Editing a minibinder against a bullfrog PARP catalytic domain

The surface this binder covers, on the PARP catalytic domain-containing protein of Aquarana catesbeiana, is made of short helices and the loops around them. Aliphatic and aromatic side chains run across it, with charged and polar groups scattered among them. The binder is a helical minibinder of 73 residues. Every structure and effect described here comes from computer prediction, and none has been confirmed by experiment.

Target sequence: MEKIQNRYLSEILQYKKGAKLPKKTGQLYQVVPRQFTRLVCDVGFQRIFSNPKDPKYGQGIYFTDTPRRALEVFQTPKEESDLIYIFQAEVLVENPAEGRRDLPVLVPKTTFLKSKPYDFLDLCDSLVNVKYSTTIFVIPDSFQANPLYLFTCRRQGSGSTRI

Starting binder: MEEEVDVDEIFSKFQKRFPDFKGLDDKDLRELLAYMLKGSEEDLKEALEYMEGWSPEELIDEIEKIYRILKRR

This is the structural model for those sequences.
């Protein structure tokens, strides 16, 4: 387990949460291919870094509620000897809406000024598989998540994976 | 000079795989690729393979954002 400290991303997320009535965040998970793990630490979770097996809740940046669920949702390395990289992140989840395959999640051309508490921008922070007991979250903007920890997992010869 | 030759080779490979890419000028793209080389050449190759599945328009937007964030570090 590696702890990640990125002041730039942390400050942006705190700004998006707001000061007086901060929006809720969750501790969520994403499997990331090895070649992108350093980049996630530096620039956050970009859409091109994630590889969900079946993006049926919209287009955007996928996260799961648990590491085990992440292993089910995201593509993992084909070779059994390859390591699996799972990030734990703080993710903005305050206002969910149910996702569908045909929903485009536009990557907003975001500035800090456009993230002010304007009610239109606060209508929906994420798309989800279900509103109760949610296991899959989809966010539109990489600045809505801050990487906190990186876990390295080894695939077992019996076809099981341990964290 | 030898560093520039190595970056030039990778830059040429990038342009060959993504001939329609116009997201960064040559100087900025070389800087991004040099950053990615600090990890390993294998990581860069695997990253380029992942990018083949994306439309040029989406890739341009994502690469520009990545570069701007890296400039702020």
């Amino acid at each position: 387990m590696e702890k990640i400290q990125n002041r730039y991303l942390s400050e942006i997320l705190q700004y998006k949460k707001g000061a007086k009535l901060p929006k809720k965040t969750g501790q969520l998970y994403q499997v990331v291919p090895r070649q992108f793990t350093r980049l996630v630490c530096d620039v956050g979770f970009q859409r091109i870094f994630s590889n969900p097996k079946d993006p049926k809740y919209g287009q955007g940046i996928y996260f799961t509620d648990t590491p085990r669920r992440a292993l089910e949702v995201f593509q993992t390395p084909k070779e059994e000897s390859d390591l699996i990289y799972i990030f734990q992140a703080e993710v903005l989840v305050e206002n969910p809406a149910e996702g569908r395959r045909d929903l485009p999640v536009l990557v907003p051309k975001t500035t800090f000024l456009k993230s002010k508490p304007y009610d239109f921008l606060d209508l929906c922070d994420s798309l989800v598989n279900v509103k109760y007991s949610t296991t899959i979250f989809v966010i539109p903007d990489s600045f809505q998540a801050n990487p906190l920890y990186l876990f390295t997992c080894r695939r077992q010869g019996s076809g099981s994976t341990r964290i | 000079m030898e560093e520039e030759v190595d970056v030039d080779e990778i830059f040429s490979k990038f342009q060959k795989r993504f001939p329609d890419f116009k997201g960064l000028d040559d100087k900025d793209l070389r800087e991004l690729l040099a950053y990615m080389l600090k990890g390993s050449e294998e990581d860069l190759k695997e990253a380029l393979e992942y990018m083949e599945g994306w439309s040029p328009e989406e890739l341009i937007d994502e690469i520009e954002k990545i570069y701007r964030i890296l400039k702020r570090r």

At the start, binder helix 2 meets target L39 and D42, while helix 3 lies along the target loop from P33 to F36. Binder W54, in the following loop, rests on target R47 and I48, and helix 4 runs from there past target V43 to F143 and Y8. Each design edits the best binder so far, called the incumbent, and is compared with it. All edits are to the binder.

1. With E58->T, E62->I, K65->Y and R72->K together in helix 4, the predicted grip on the target loosens greatly. No reliable bound structure emerges, so only the old contacts can guide us. Binder E58 and K65 form salt bridges with target R47 and D141, while E62 and R72 rest on target I48 and Y8. Removing those charge pairs is a plausible cause, but no edit is isolated.

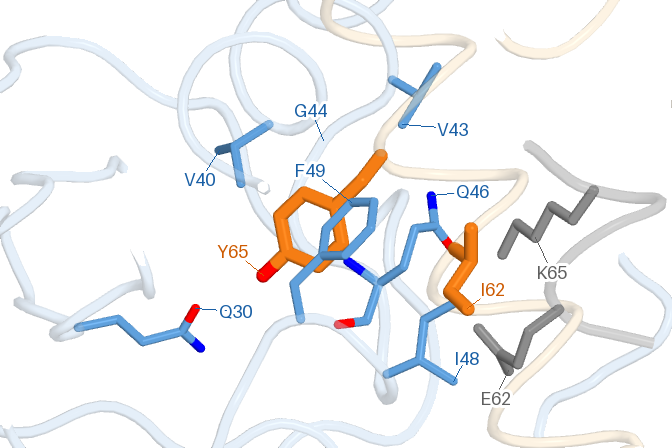
K65->Y and E62->I overlaid on the incumbent's pose near target V43, Q46, I48 and F49, with old side chains gray, new ones orange and target residues blue. In every panel, a dashed line is a polar contact in that particular model; the description keeps to bonds found in a majority of the models.

2. The D43->K variant shows far poorer predicted binding and cannot be placed with confidence. In helix 3 of the incumbent, D43 pairs with target R34 and leans on target Q35. Lysine presumably turns that attraction into repulsion.

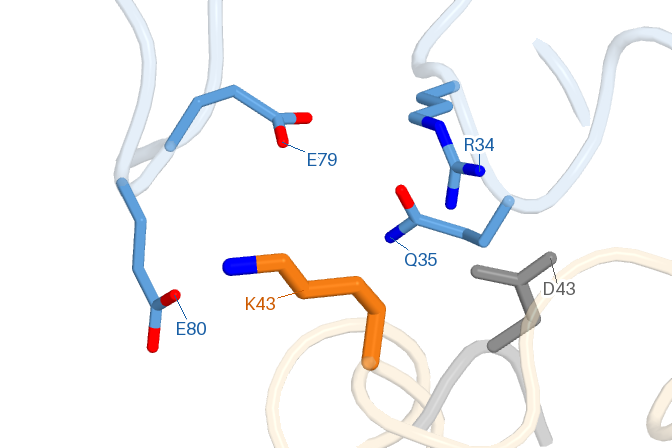
D43->K with target R34, Q35, E79 and E80.

3. When D43->L is applied, contact with the target should weaken sharply, and again there is no dependable pose. Leucine is uncharged, so repulsion cannot be the whole story at this position. Simply losing the carboxylate that faces target R34 seems costly.

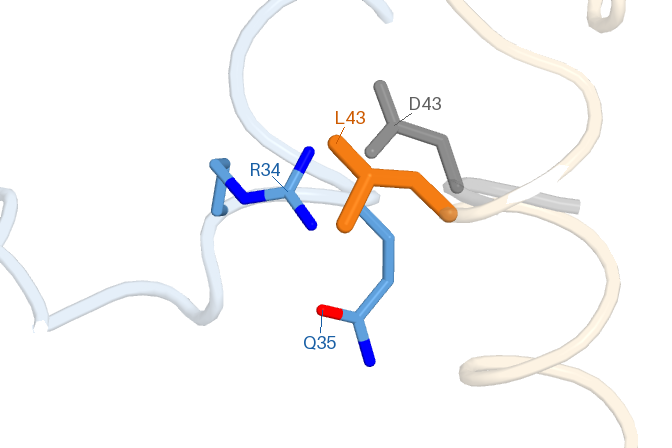
D43->L overlaid on the incumbent's pose beside target R34 and Q35.

4. Combining Y50->W, E62->S, R72->A and R73->I greatly boosts predicted affinity, and this becomes the incumbent. In helix 3, W50 keeps the tyrosine's contacts with target P33, F36 and N51, reaches target S50 and P77, and hydrogen bonds to the backbone of target I48. The indole offers a broad face and an NH donor, which seems to suit this spot. Binder S62 and A72 stay on target I48 and Y8 respectively, and the terminal I73 newly touches Y8. The credit belongs to the set.

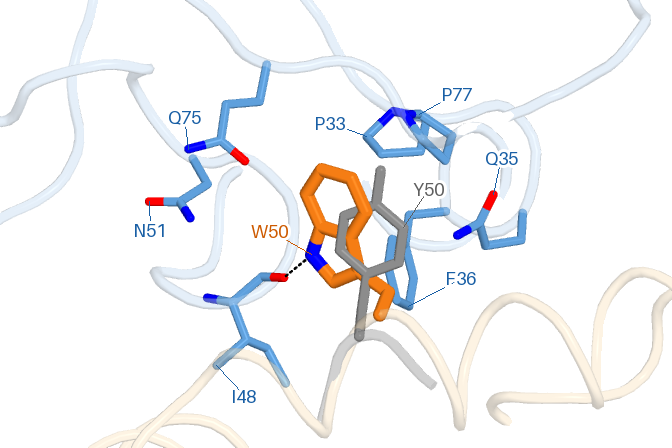
Y50->W among target P33, F36, I48, N51 and P77.

5. In terms of predicted binding, W50->L with W54->E is a long step backward, leaving no trustworthy pose. Leucine cannot supply the indole's hydrogen bond, and glutamate replaces a ring lying across target R47, I48 and N51. Either loss of aromatic surface could be responsible.

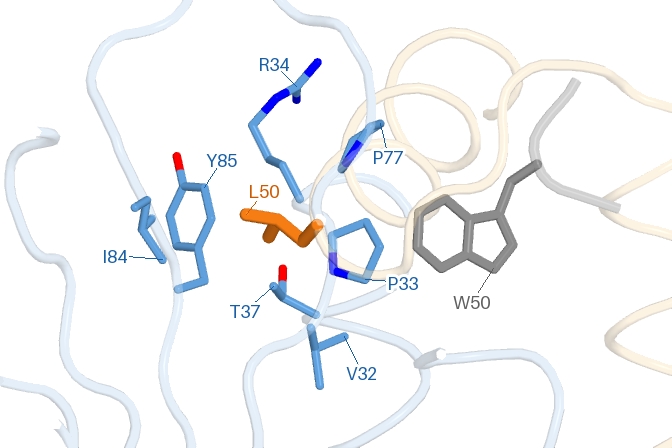
W50->L overlaid on the incumbent's pose near target P33, R34 and P77.

6. With K65->Y alone, the modelled grip loosens. Tyrosine still touches target F143 and hydrogen bonds to target D141, but the salt bridge and the hydrogen bond to target S142 are gone. Lysine probably fits better because its chain can lie on the ring while its charged tip serves the polar neighbors.

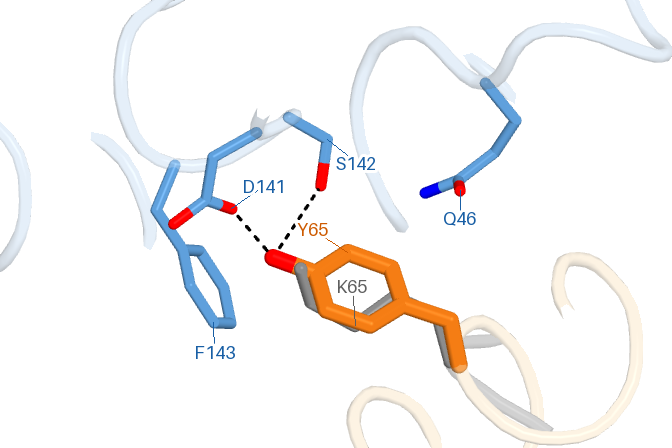
K65->Y with target Q46, D141, S142 and F143.

7. The E46->R variant shows better predicted binding and takes over as incumbent. This helix 3 position sits between opposite charges on the target. Glutamate pairs with R34 but lies close to E79, whereas arginine pairs with E79 and lies close to R34. Both keep a backbone hydrogen bond with target Q35. The trade may pay because binder D43 already attends to target R34.

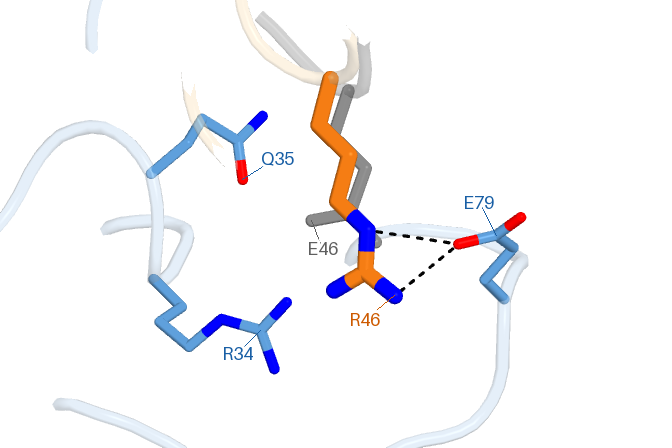
E46->R with target R34, Q35 and E79.

8. When D43->L, R46->M, L59->M and A72->S are applied, contact should weaken severely, and no convincing complex forms in the model. The salt bridges to target R34 and E79 both lose their binder partners. D43->L is very damaging by itself in design 3, so little can be learned about the edits facing target I48 (position 59) and Y8 (position 72).

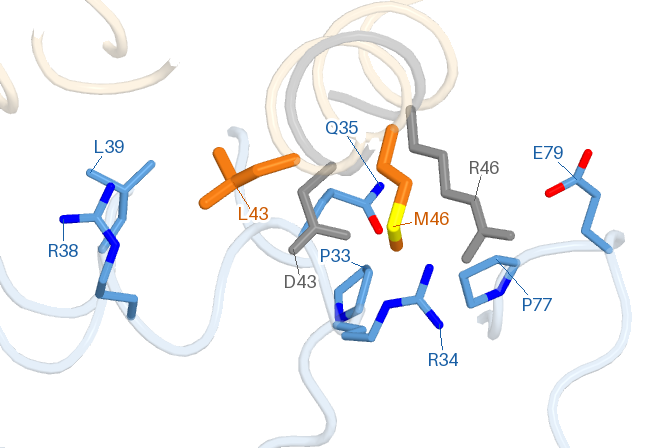
R46->M and D43->L overlaid on the incumbent's pose near target R34, Q35 and E79.

9. Pairing Y35->F with D43->E compromises predicted affinity. In helix 2, F35 still rests on target L39, but the hydrogen bonds to target D42 and R38 disappear. Binder E43 preserves the contacts with target R34 and Q35. The missing tyrosine hydroxyl is the more visible loss, although the longer acid may also cost something.

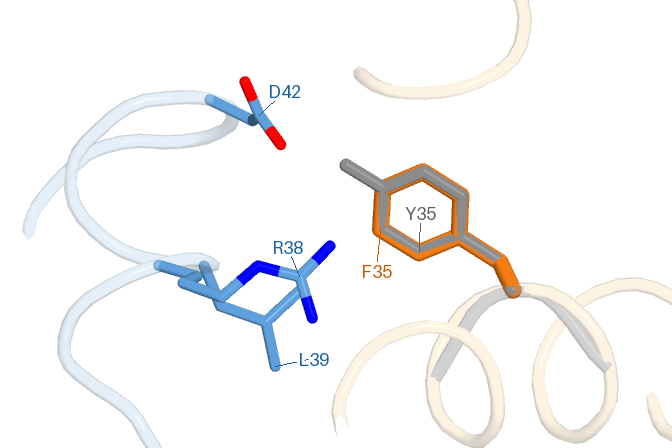
Y35->F with target R38, L39 and D42.

10. For predicted binding, A47->G with I69->L is a step back from the incumbent. Glycine loses target F36 and only grazes Q35, and it tends to destabilize a helix. In helix 4, L69 keeps target V43 and F143 but lets go of Y8, as does binder A72. Thinner packing at either site could explain the drop.

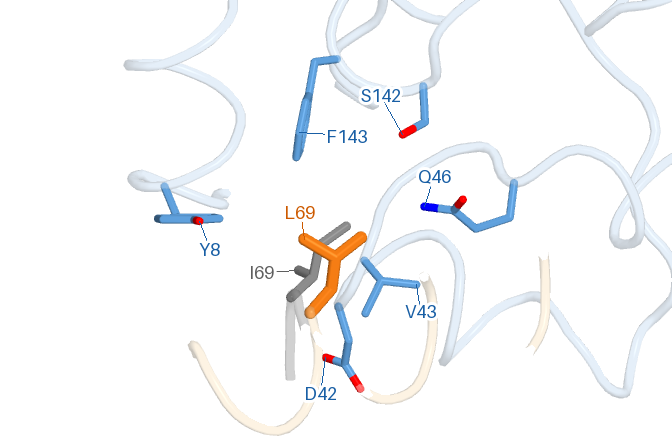
I69->L with target Y8, V43 and F143.

11. With D43->Y and S62->K, the computed grip loosens drastically and the binder finds no settled position. Tyrosine removes the charge facing target R34, and lysine puts a long cation where serine sits against target I48. Designs 2 and 3 suggest that the first edit could suffice.

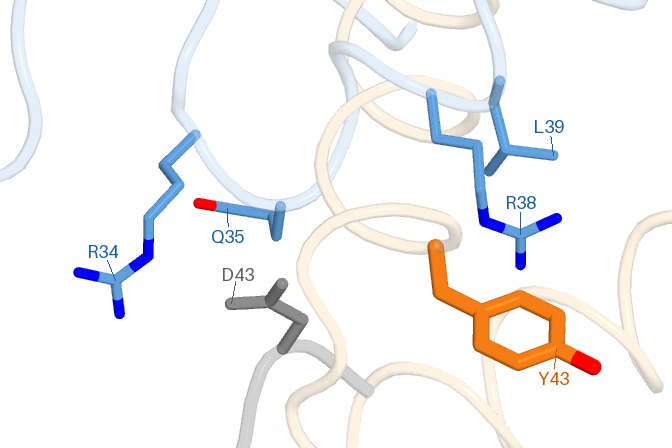
D43->Y overlaid on the incumbent's pose near target R34, Q35, R38 and L39.

12. The W54->F variant shows better modelled binding and is the new incumbent. Phenylalanine covers the same target residues, R47, I48 and N51. Elsewhere, binder K65 reaches target Q46, binder R46 is no longer close to target R34, and binder L59 eases off target I48. The smaller ring may let the binder seat better, though the contacts do not settle this.

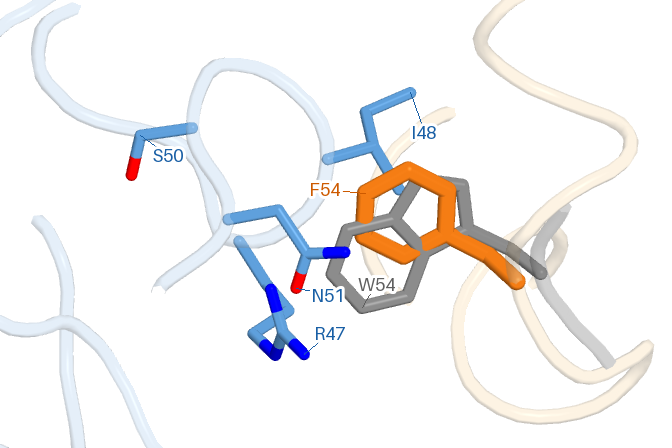
W54->F with target R47, I48, S50 and N51.

13. When A47->L, L59->M, I63->L and L70->R are applied, contact should persist about unchanged, so the incumbent stays. Binder L47 keeps target F36 but loses Q35, and M59 only brushes target I48, as leucine does. L63 closes in on target I48, while R70 largely gives up target V43. Gains and losses may be cancelling.

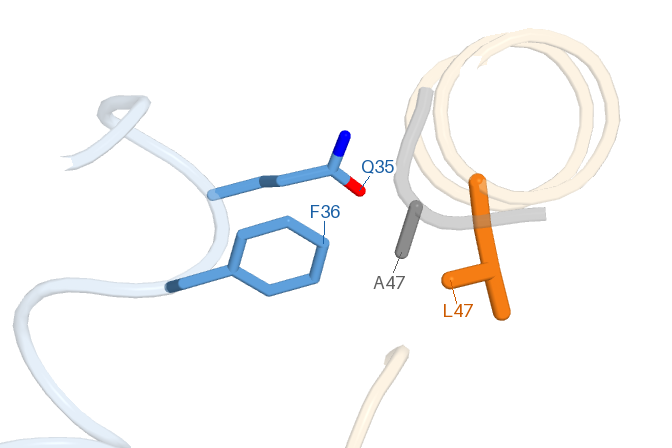
A47->L with target Q35 and F36.

14. The set D43->E, L59->V, I69->A and I73->T lowers predicted affinity. Binder E43 keeps its salt bridge and V59 remains marginal. The larger changes are toward the binder's C-terminus: A69 holds target V43 but loses Y8 and F143, T73 keeps Y8 but loses D42, and binder K65 parts from target Q46, D141 and S142. Smaller side chains probably leave this end poorly supported.

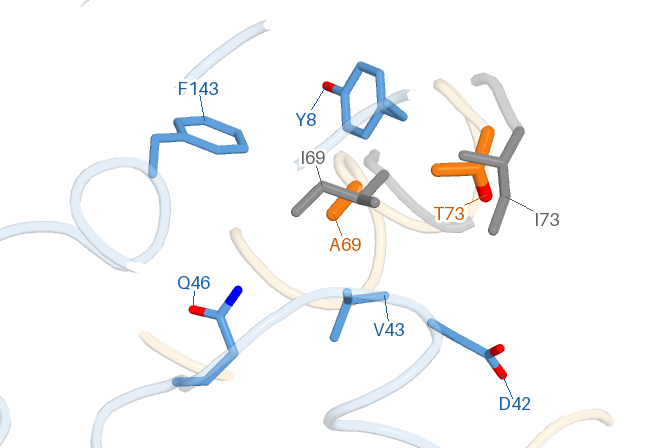
I69->A and I73->T with target Y8, D42, V43 and F143.

15. Taken together, Y35->H, F54->A, S62->A and L70->F are a major setback for predicted binding, with no credible pose. Alanine strips away the ring over target R47, I48 and N51. The other edits alter the partners of target L39 and D42 (position 35), I48 (62) and V43 (70), so the blame cannot be divided.

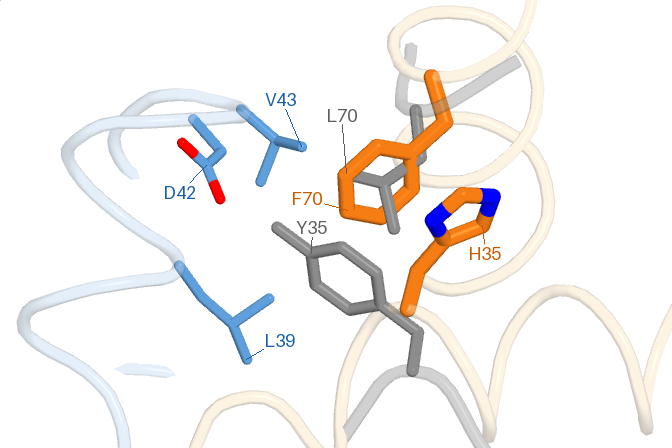
Y35->H and L70->F with target L39, D42 and V43.

16. With D43->N and F54->L, the predicted grip slackens greatly and the placement becomes uncertain. Asparagine has nearly the shape of aspartate but cannot form a salt bridge with target R34, which fits the earlier results there. Leucine also removes the flat ring over target R47 and I48, so this is no clean test of charge.

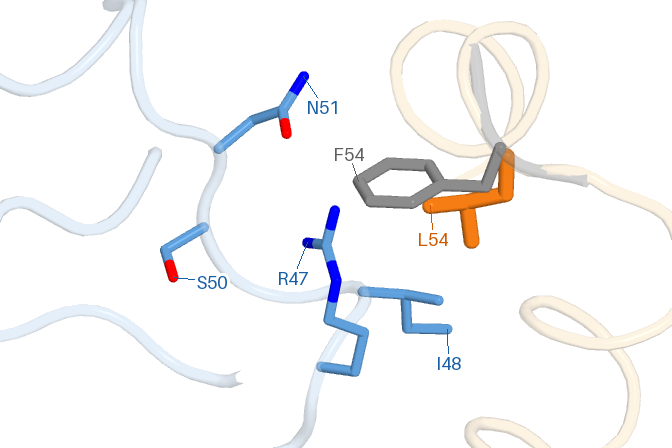
F54->L overlaid on the incumbent's pose with target R47, I48, S50 and N51.

17. The variant with R46->K and F54->Q shows poorer computed binding. Lysine pairs with target E80 and touches Q35, giving up the arginine's contact with E79 and its backbone hydrogen bond. Glutamine keeps target I48 but loses R47 and N51. A pose survives without a ring at 54, which casts more suspicion on D43->N in design 16.

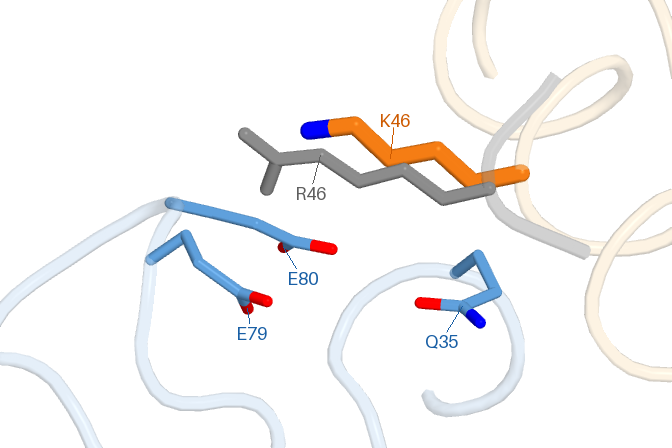
R46->K with target Q35, E79 and E80.

18. When A47->S, F54->E, E58->V and S62->W are applied, contact should weaken greatly. Target R47 loses both the ring of binder F54 and the salt bridge from binder E58, and the new E54 does not pair with it, touching only target I48. Binder S47 hardly reaches target Q35 and F36. W62 adds contact with target Q46, apparently too little to compensate.

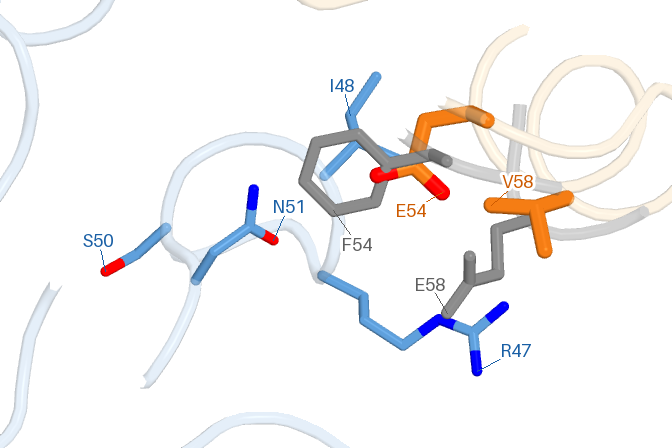
F54->E and E58->V with target R47, I48, S50 and N51.

19. E41->D with D61->N boosts predicted affinity, and both edits are kept. Neither position, in helices 3 and 4, steadily touches the target before or after. Elsewhere, binder M51 and L59 settle against target F36 and I48, while binder K65 leaves target Q46 and binder K38 approaches the like-charged target R38. The effect is presumably indirect, and these contacts do not clearly explain it.

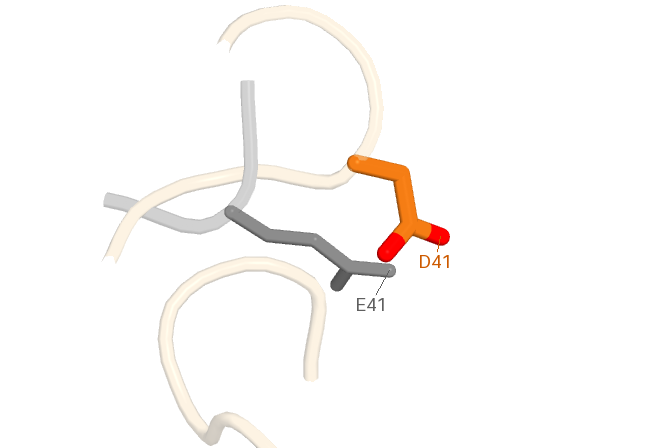
E41->D, with no target residue near enough to be drawn.

Design 19 is the best overall, with a confidently modelled interface and far better predicted binding than the start. It carries E41->D, E46->R, Y50->W, W54->F, D61->N, E62->S, R72->A and R73->I.

Final binder: MEEEVDVDEIFSKFQKRFPDFKGLDDKDLRELLAYMLKGSDEDLKRALEWMEGFSPEELINSIEKIYRILKAI

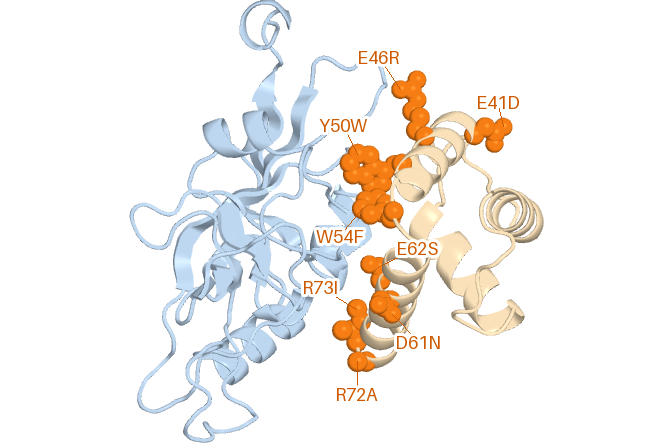
The final complex, with the target pale blue, the binder pale orange and side chains that differ from the start as orange spheres.

The predictions favor hydrophobic packing surrounded by matched charges. Binder position 43 wants an acid facing target R34, with aspartate the best supported, and every neutral or positive replacement tried leaves the pose in doubt. Arginine is favored at binder 46 for target E79, and lysine at 65 for target D141, S142 and F143. Glutamate at 58 is worth keeping for target R47, though it is never edited alone.

For packing, the models favor tryptophan at binder 50, against target P33, F36 and the I48 backbone, and phenylalanine at 54, over target R47, I48 and N51. On evidence from combined edits, they also favor tyrosine at 35 for target L39 and D42, serine at 62 beside target I48, and isoleucines at 69 and 73 on the patch formed by target Y8, V43 and F143. The changes to avoid, as far as these predictions go, are removing the acid at 43, replacing the rings at 50 and 54 with nonaromatic side chains, trading away the charge at 65, and trimming the hydrophobic end of helix 4.